The starting design is a 66-residue helical minibinder set against bacterial small ribosomal subunit protein bS20.

Target sequence: MPNTKSAERRMRNSARKQKNNRSTTTRLHTLEKNYLQLVTAGKKDEATKAYQAVTSALDKAAKTGTVHRSTASRKKSRLALRLNKVK

Starting design: DVVSEFFDLAARMPLDDFVDYILAFARREGLSSPEAQAAIEIAILKADDQGDDDTADYLERILQAQ

Predicted structure:
């Protein structure tokens, strides 16, 4: 079956890719990657510290307009949920 | 490791291609597996970065079906 969501994404992605500023999010991606590595490894104490670093960076990015506030809120909520599942 | 591999792959692929790739992976491995969940989570992070709320919501529903 054709995936109409894929067609819609393709059109939006073409219009937006030229405007995205990926260099402003590189630090966030590094922090997010480190956090997910620690969660997947089951290192809750280290993951908790990494979570605080990620949330601080997300809050700062939202304050400066680099990231939408709704995006920052969604990311923080999802990352907290994964942290709570680590033993 | 798997998380690092998915982050690297996400950086090299358009969002649509990455989503198709990780969903095919999740189907093979099982949606409840830690690797599949990490892959889907990384795709959601990529969708959020591009402001593609529709893709992020779609993937979130898949995660919550677990």
């Amino acid at each position: 079956m054709p995936n109409t969501k894929s067609a819609e994404r393709r059109m939006r992605n073409s219009a937006r890719k030229q405007k995205n500023n990926r260099s402003t999010t590189t630090r966030l991606h590094t922090l997010e990657k480190n956090y997910l590595q620690l969660v997947t490894a089951g290192k809750k104490d280290e993951a908790t510290k990494a979570y605080q670093a990620v949330t601080s960076a997300l809050d700062k990015a939202a304050k400066t307009g680099t990231v939408h506030r709704s995006t920052a809120s969604r990311k923080k909520s999802r990352l907290a949920l994964r942290l709570n599942k680590v033993k | 490791d798997v998380v690092s591999e998915f982050f690297d792959l996400a950086a090299r692929m358009p969002l649509d291609d990455f989503v198709d790739y990780i969903l095919a992976f999740a189907r093979r491995e099982g949606l409840s597996s830690p690797e599949a969940q990490a892959a889907i989570e990384i795709a959601i992070l990529k969708a959020d970065d591009q402001g593609d709320d529709d893709t992020a919501d779609y993937l979130e529903r898949i995660l919550q079906a677990q």

All structures and effects on binding described here are a model's predictions, presumably reasonable but not measured.

The binder lies across two helical stretches of the target. Val3 and Phe7, on its first helix, cover the area around target Leu36. Its third and fourth helices present acidic side chains to target Arg74, Lys75 and Arg78. Each variant is built on the best design so far, the incumbent, and compared with it.

## Variant 1: F7N and Q50D

Binder Phe7 rests against target Glu32, Lys33 and Leu36, while binder Gln50 grazes target Asn13. If you make F7N and Q50D, predicted binding drops sharply. The model finds no reliable placement for the binder. Losing a large hydrophobic side chain is a plausible cause, but the two edits cannot be separated.

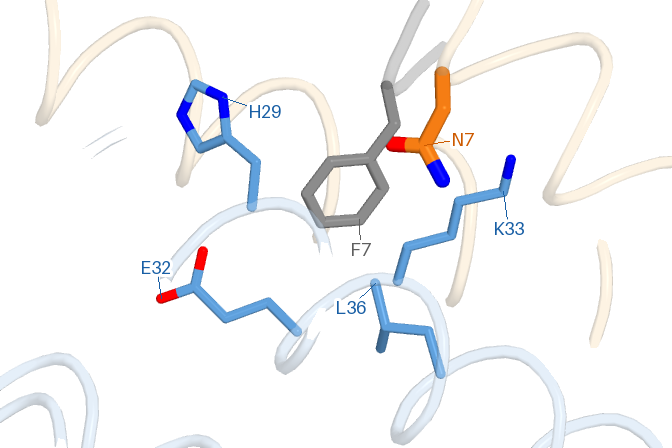
F7N, with the old side chain gray, the new one orange, and target His29, Glu32, Lys33 and Leu36 blue. Only one of the repeated predictions is pictured each time, with dashes for its possible hydrogen bonds; some don't hold up in repeat predictions, and the text doesn't count them.

## Variant 2: D57Y

Asp57, on the binder's fourth helix, forms a salt bridge with target Arg74. D57Y makes predicted binding about the same. The tyrosine finds no lasting contact and the binder shifts, suggesting that this bridge is dispensable here. The starting design remains the incumbent.

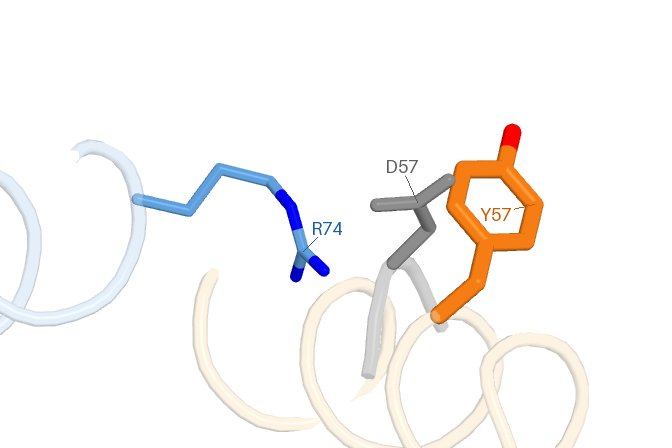
D57Y beside target Arg74.

## Variant 3: D49H

Asp49, on the binder's third helix, hydrogen-bonds to target His29 and pairs with target Lys75. The predicted effect of D49H is detrimental. The binder moves, and the histidine instead touches target Asn21 and Thr25, with a backbone hydrogen bond to the former. These contacts apparently do not replace the lost charge pair.

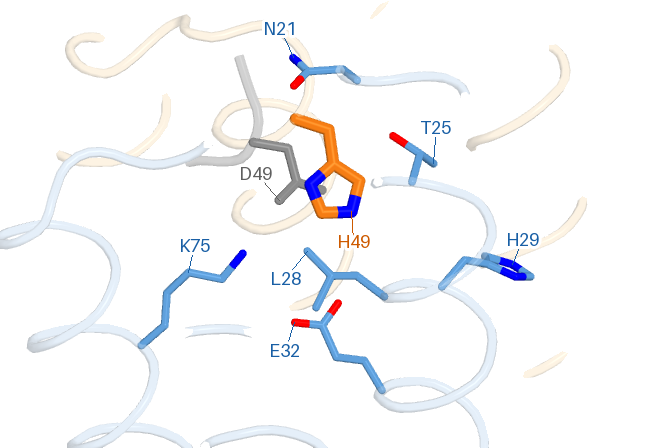
D49H with target Asn21, Thr25, His29 and Lys75.

## Variant 4: F7M

F7M replaces the binder ring lying on target Glu32, Lys33 and Leu36 with a flexible, nonpolar chain. Modelled binding stays put, and the edit is not kept. Methionine settles against target His29 and Lys33, so an aromatic ring seems optional here.

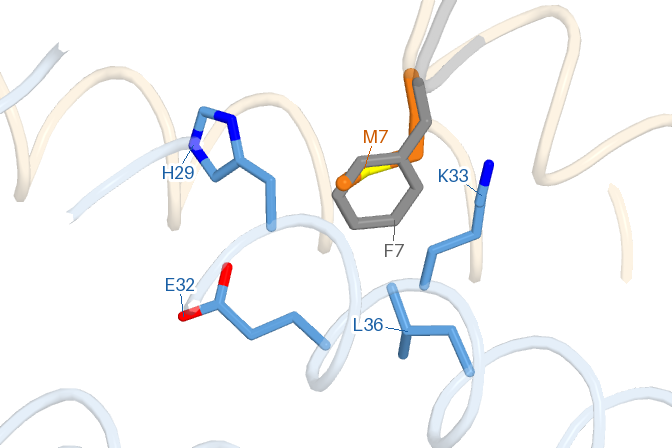
F7M among target His29, Glu32, Lys33 and Leu36.

## Variant 5: P14E and Y21F

Neither Pro14, in a binder loop, nor Tyr21, on its second helix, has a steady target contact. Together, P14E and Y21F make computed binding essentially no different, and neither is retained. Although the pose shifts, both new residues also stay unengaged, which probably explains the indifference.

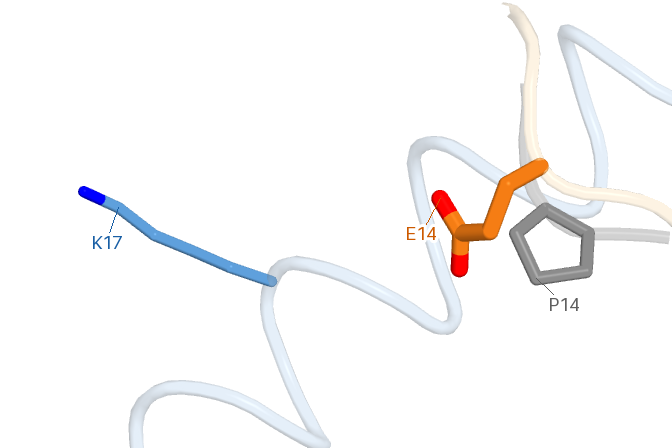
P14E with target Lys17.

## Variant 6: D48E

Asp48, on the binder's third helix, touches target Thr71 and bridges to target Arg74 and Arg78. The predicted effect of D48E is favorable, and this variant becomes the incumbent.

Glutamate keeps both salt bridges and now lies against target Arg74 and Lys75. Its extra methylene probably adds packing while preserving the charge. The binder shifts, giving up the contact of its Glu41 with target Arg82 and the bridge from its Glu60 to target Arg78.

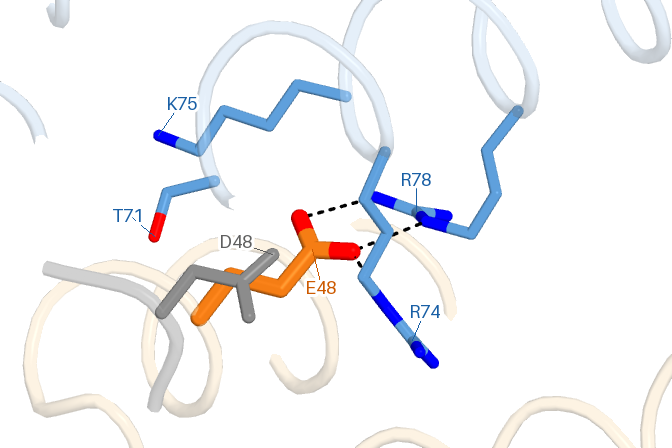
D48E among target Thr71, Arg74, Lys75 and Arg78.

## Variant 7: E60P

Glu60, on the binder's fourth helix, now leans on target Arg78. If you make E60P, expected binding falls steeply. Proline still touches that arginine, but binder Glu48 loses its bridge to target Arg74. Proline lacks a backbone amide hydrogen and may distort the helix.

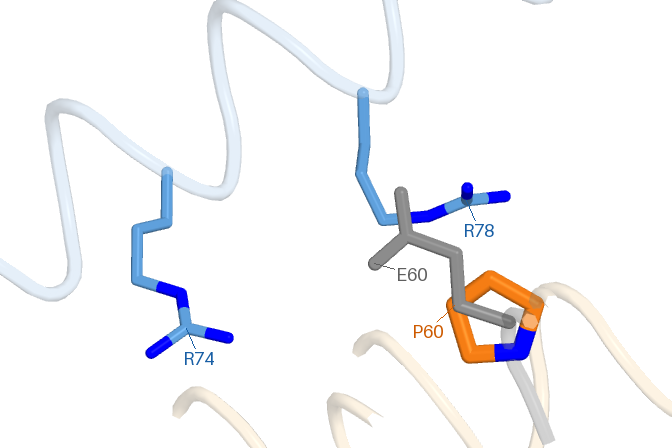
E60P near target Arg74 and Arg78.

## Variant 8: F7Y

F7Y adds a hydroxyl to the binder ring that covers target Glu32, Lys33 and Leu36. It makes predicted binding weaker. Tyrosine keeps only the latter two contacts, the pose shifts, and binder Glu48 no longer packs against target Arg74. The hydroxyl may be hard to accommodate where nonpolar phenylalanine and methionine fit.

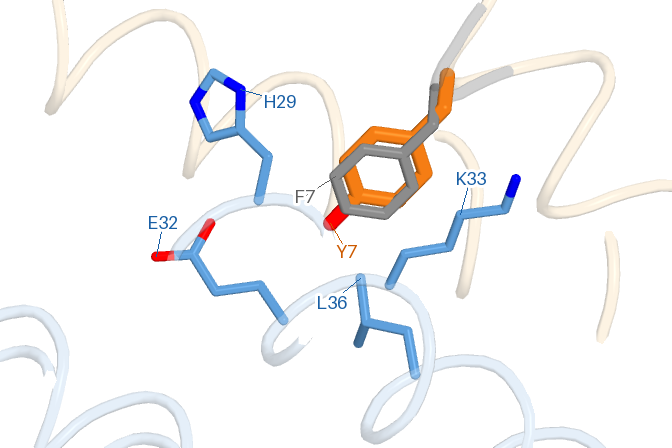
F7Y with target His29, Glu32, Lys33 and Leu36.

## Variant 9: D1I

Asp1, at the binder's N-terminus, hydrogen-bonds to target Gln37. The modelled effect of D1I is strongly detrimental. Isoleucine has no stable partner, and binder Glu48 loses its hold on target Arg74, although the two contacts given up with D48E return. The terminal hydrogen bond may help position the whole binder.

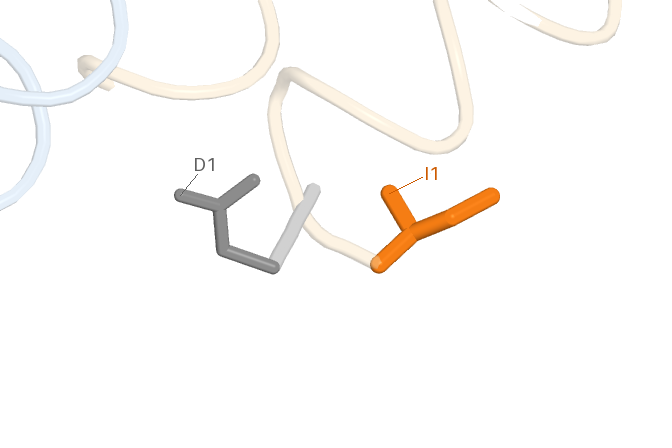
D1I, with the old binder overlaid on the new pose and no target residue near enough to draw.

## Variant 10: D49A

Binder Asp49 engages target His29 and Lys75 but sits near the like charge of target Glu32. With D49A, predicted binding goes far down. Alanine makes no steady contact, and binder Glu48 and Asp57 each lose an interaction with target Arg74. The aspartate's polar bonds seem to outweigh any repulsion.

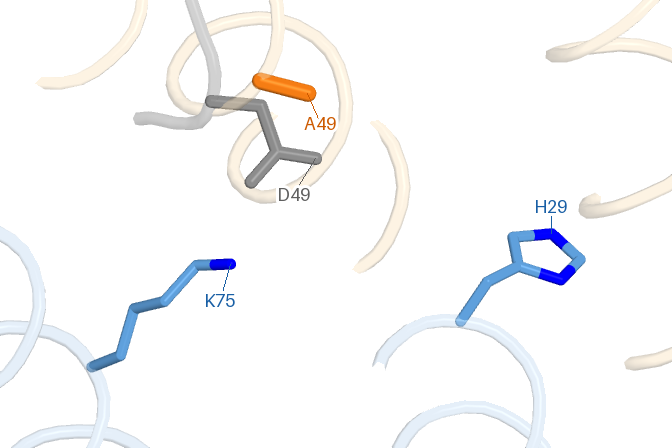
D49A with target His29 and Lys75.

## Variant 11: V3T and E60Y

Binder Val3 nestles against target Leu36, Gln37 and Thr40, and binder Glu60 against target Arg78. V3T and E60Y together make computed binding much weaker. No dependable pose emerges, so contacts cannot show whether the added hydroxyl at position 3, the bulky ring at 60, or both are responsible.

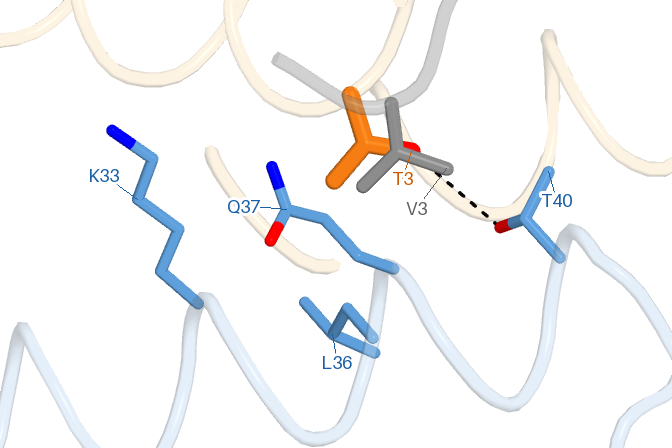
V3T with target Lys33, Leu36, Gln37 and Thr40.

## Variant 12: D53H

Asp53, on the binder's fourth helix, has no consistent target partner. The predicted effect of D53H is strongly favorable, and it joins D48E in the incumbent.

Histidine hydrogen-bonds to target Arg74 and lies against it, probably because its ring offers reach and surface that aspartate lacks. Elsewhere, binder Leu45 meets target Leu79, and binder Glu48 gains a backbone hydrogen bond to target Thr71. Binder Glu41 trades a bridge to target Arg78 for packing against target Arg82.

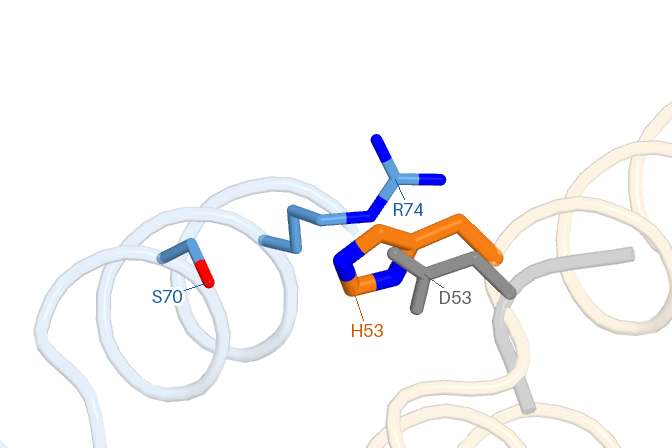
D53H beside target Ser70 and Arg74.

## Variant 13: D49Q

Binder Asp49 still links target His29 and Lys75. If you make D49Q, expected binding goes down. Glutamine hydrogen-bonds to the lysine but loses both the salt bridge and the histidine bond. As with histidine and alanine here, the likely lesson is that a short acid serves both partners better.

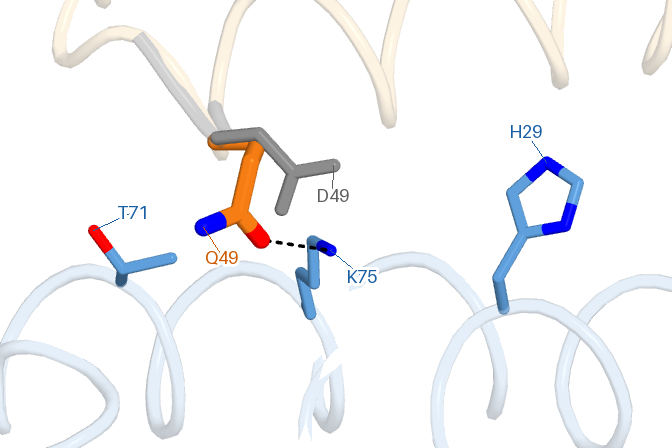
D49Q with target His29, Thr71 and Lys75.

## Variant 14: E41M and Q50E

On the binder's third helix, Glu41 touches target Leu36 and pairs with target Arg82, while Gln50 has no steady contact. E41M and Q50E make predicted binding stronger, and both enter the incumbent.

Methionine spans target Leu36, Arg78, Leu79 and Arg82, whereas binder Glu50 stays unengaged. A nonpolar chain plausibly suits these leucines and arginine stems, though no variant isolates its contribution.

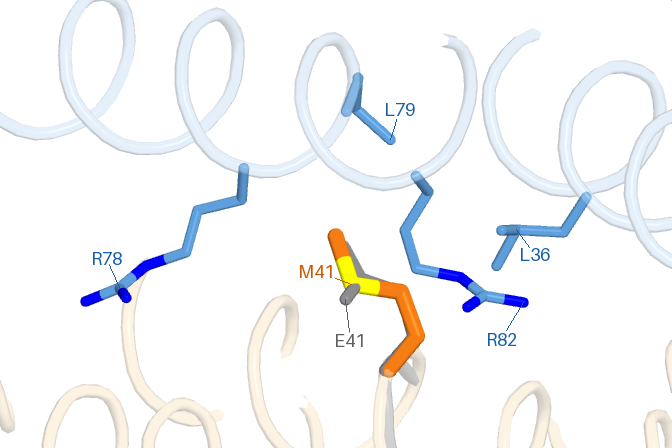
E41M among target Leu36, Arg78, Leu79 and Arg82.

## Variant 15: V3S

Binder Val3 sits against target Leu36 and Gln37. The computed effect of V3S is detrimental. Serine only brushes the glutamine, and binder Asp1, Ser4 and Ile42 each lose a contact. Valine's nonpolar branches may help seat the surrounding residues.

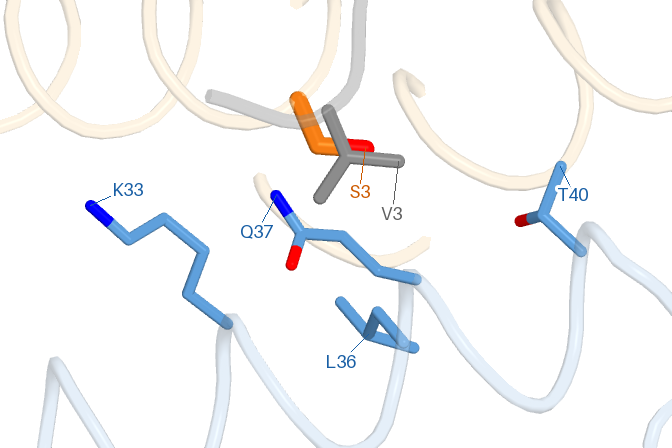
V3S with target Lys33, Leu36, Gln37 and Thr40.

## Variant 16: F7S and L63P

Binder Phe7 covers target Glu32, Lys33 and Leu36, and Leu63, on the binder's fourth helix, touches target Arg82. If you make F7S and L63P, predicted binding plunges. Serine reaches only the lysine, proline has no steady contact, and binder Leu45 and Glu60 also lose packing. Reduced hydrophobic surface and a disturbed helix could both contribute.

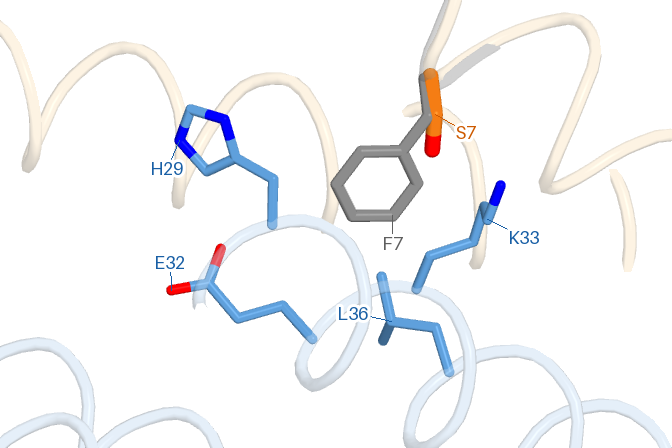
F7S with target His29, Glu32, Lys33 and Leu36.

## The resulting design

Variant 14 is the best overall. It carries E41M, D48E, Q50E and D53H, and is predicted to bind far better than the starting design.

Final design: DVVSEFFDLAARMPLDDFVDYILAFARREGLSSPEAQAAIMIAILKAEDEGDHDTADYLERILQAQ

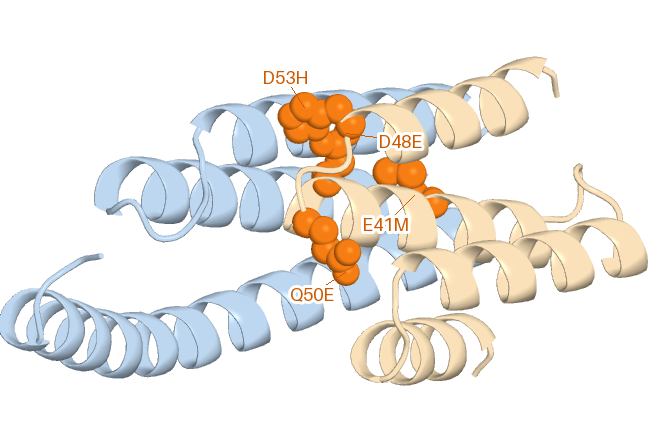
The final complex, with the target pale blue, the binder pale orange and side chains changed from the start as orange spheres.

The predictions favor a binder that covers target Leu36 and Leu79 with nonpolar side chains: valine at 3, phenylalanine or methionine at 7, Ile42, Leu45 and probably methionine at 41. Toward target Arg74, Lys75 and Arg78, they favor glutamate at binder position 48, aspartate at 49 and histidine at 53, so reach and packing appear to matter alongside charge. They also favor keeping binder Asp1 as a partner for target Gln37.

They argue against polar replacements at binder positions 3 and 7, removing the acid at 1 or 49, and proline in the fourth helix.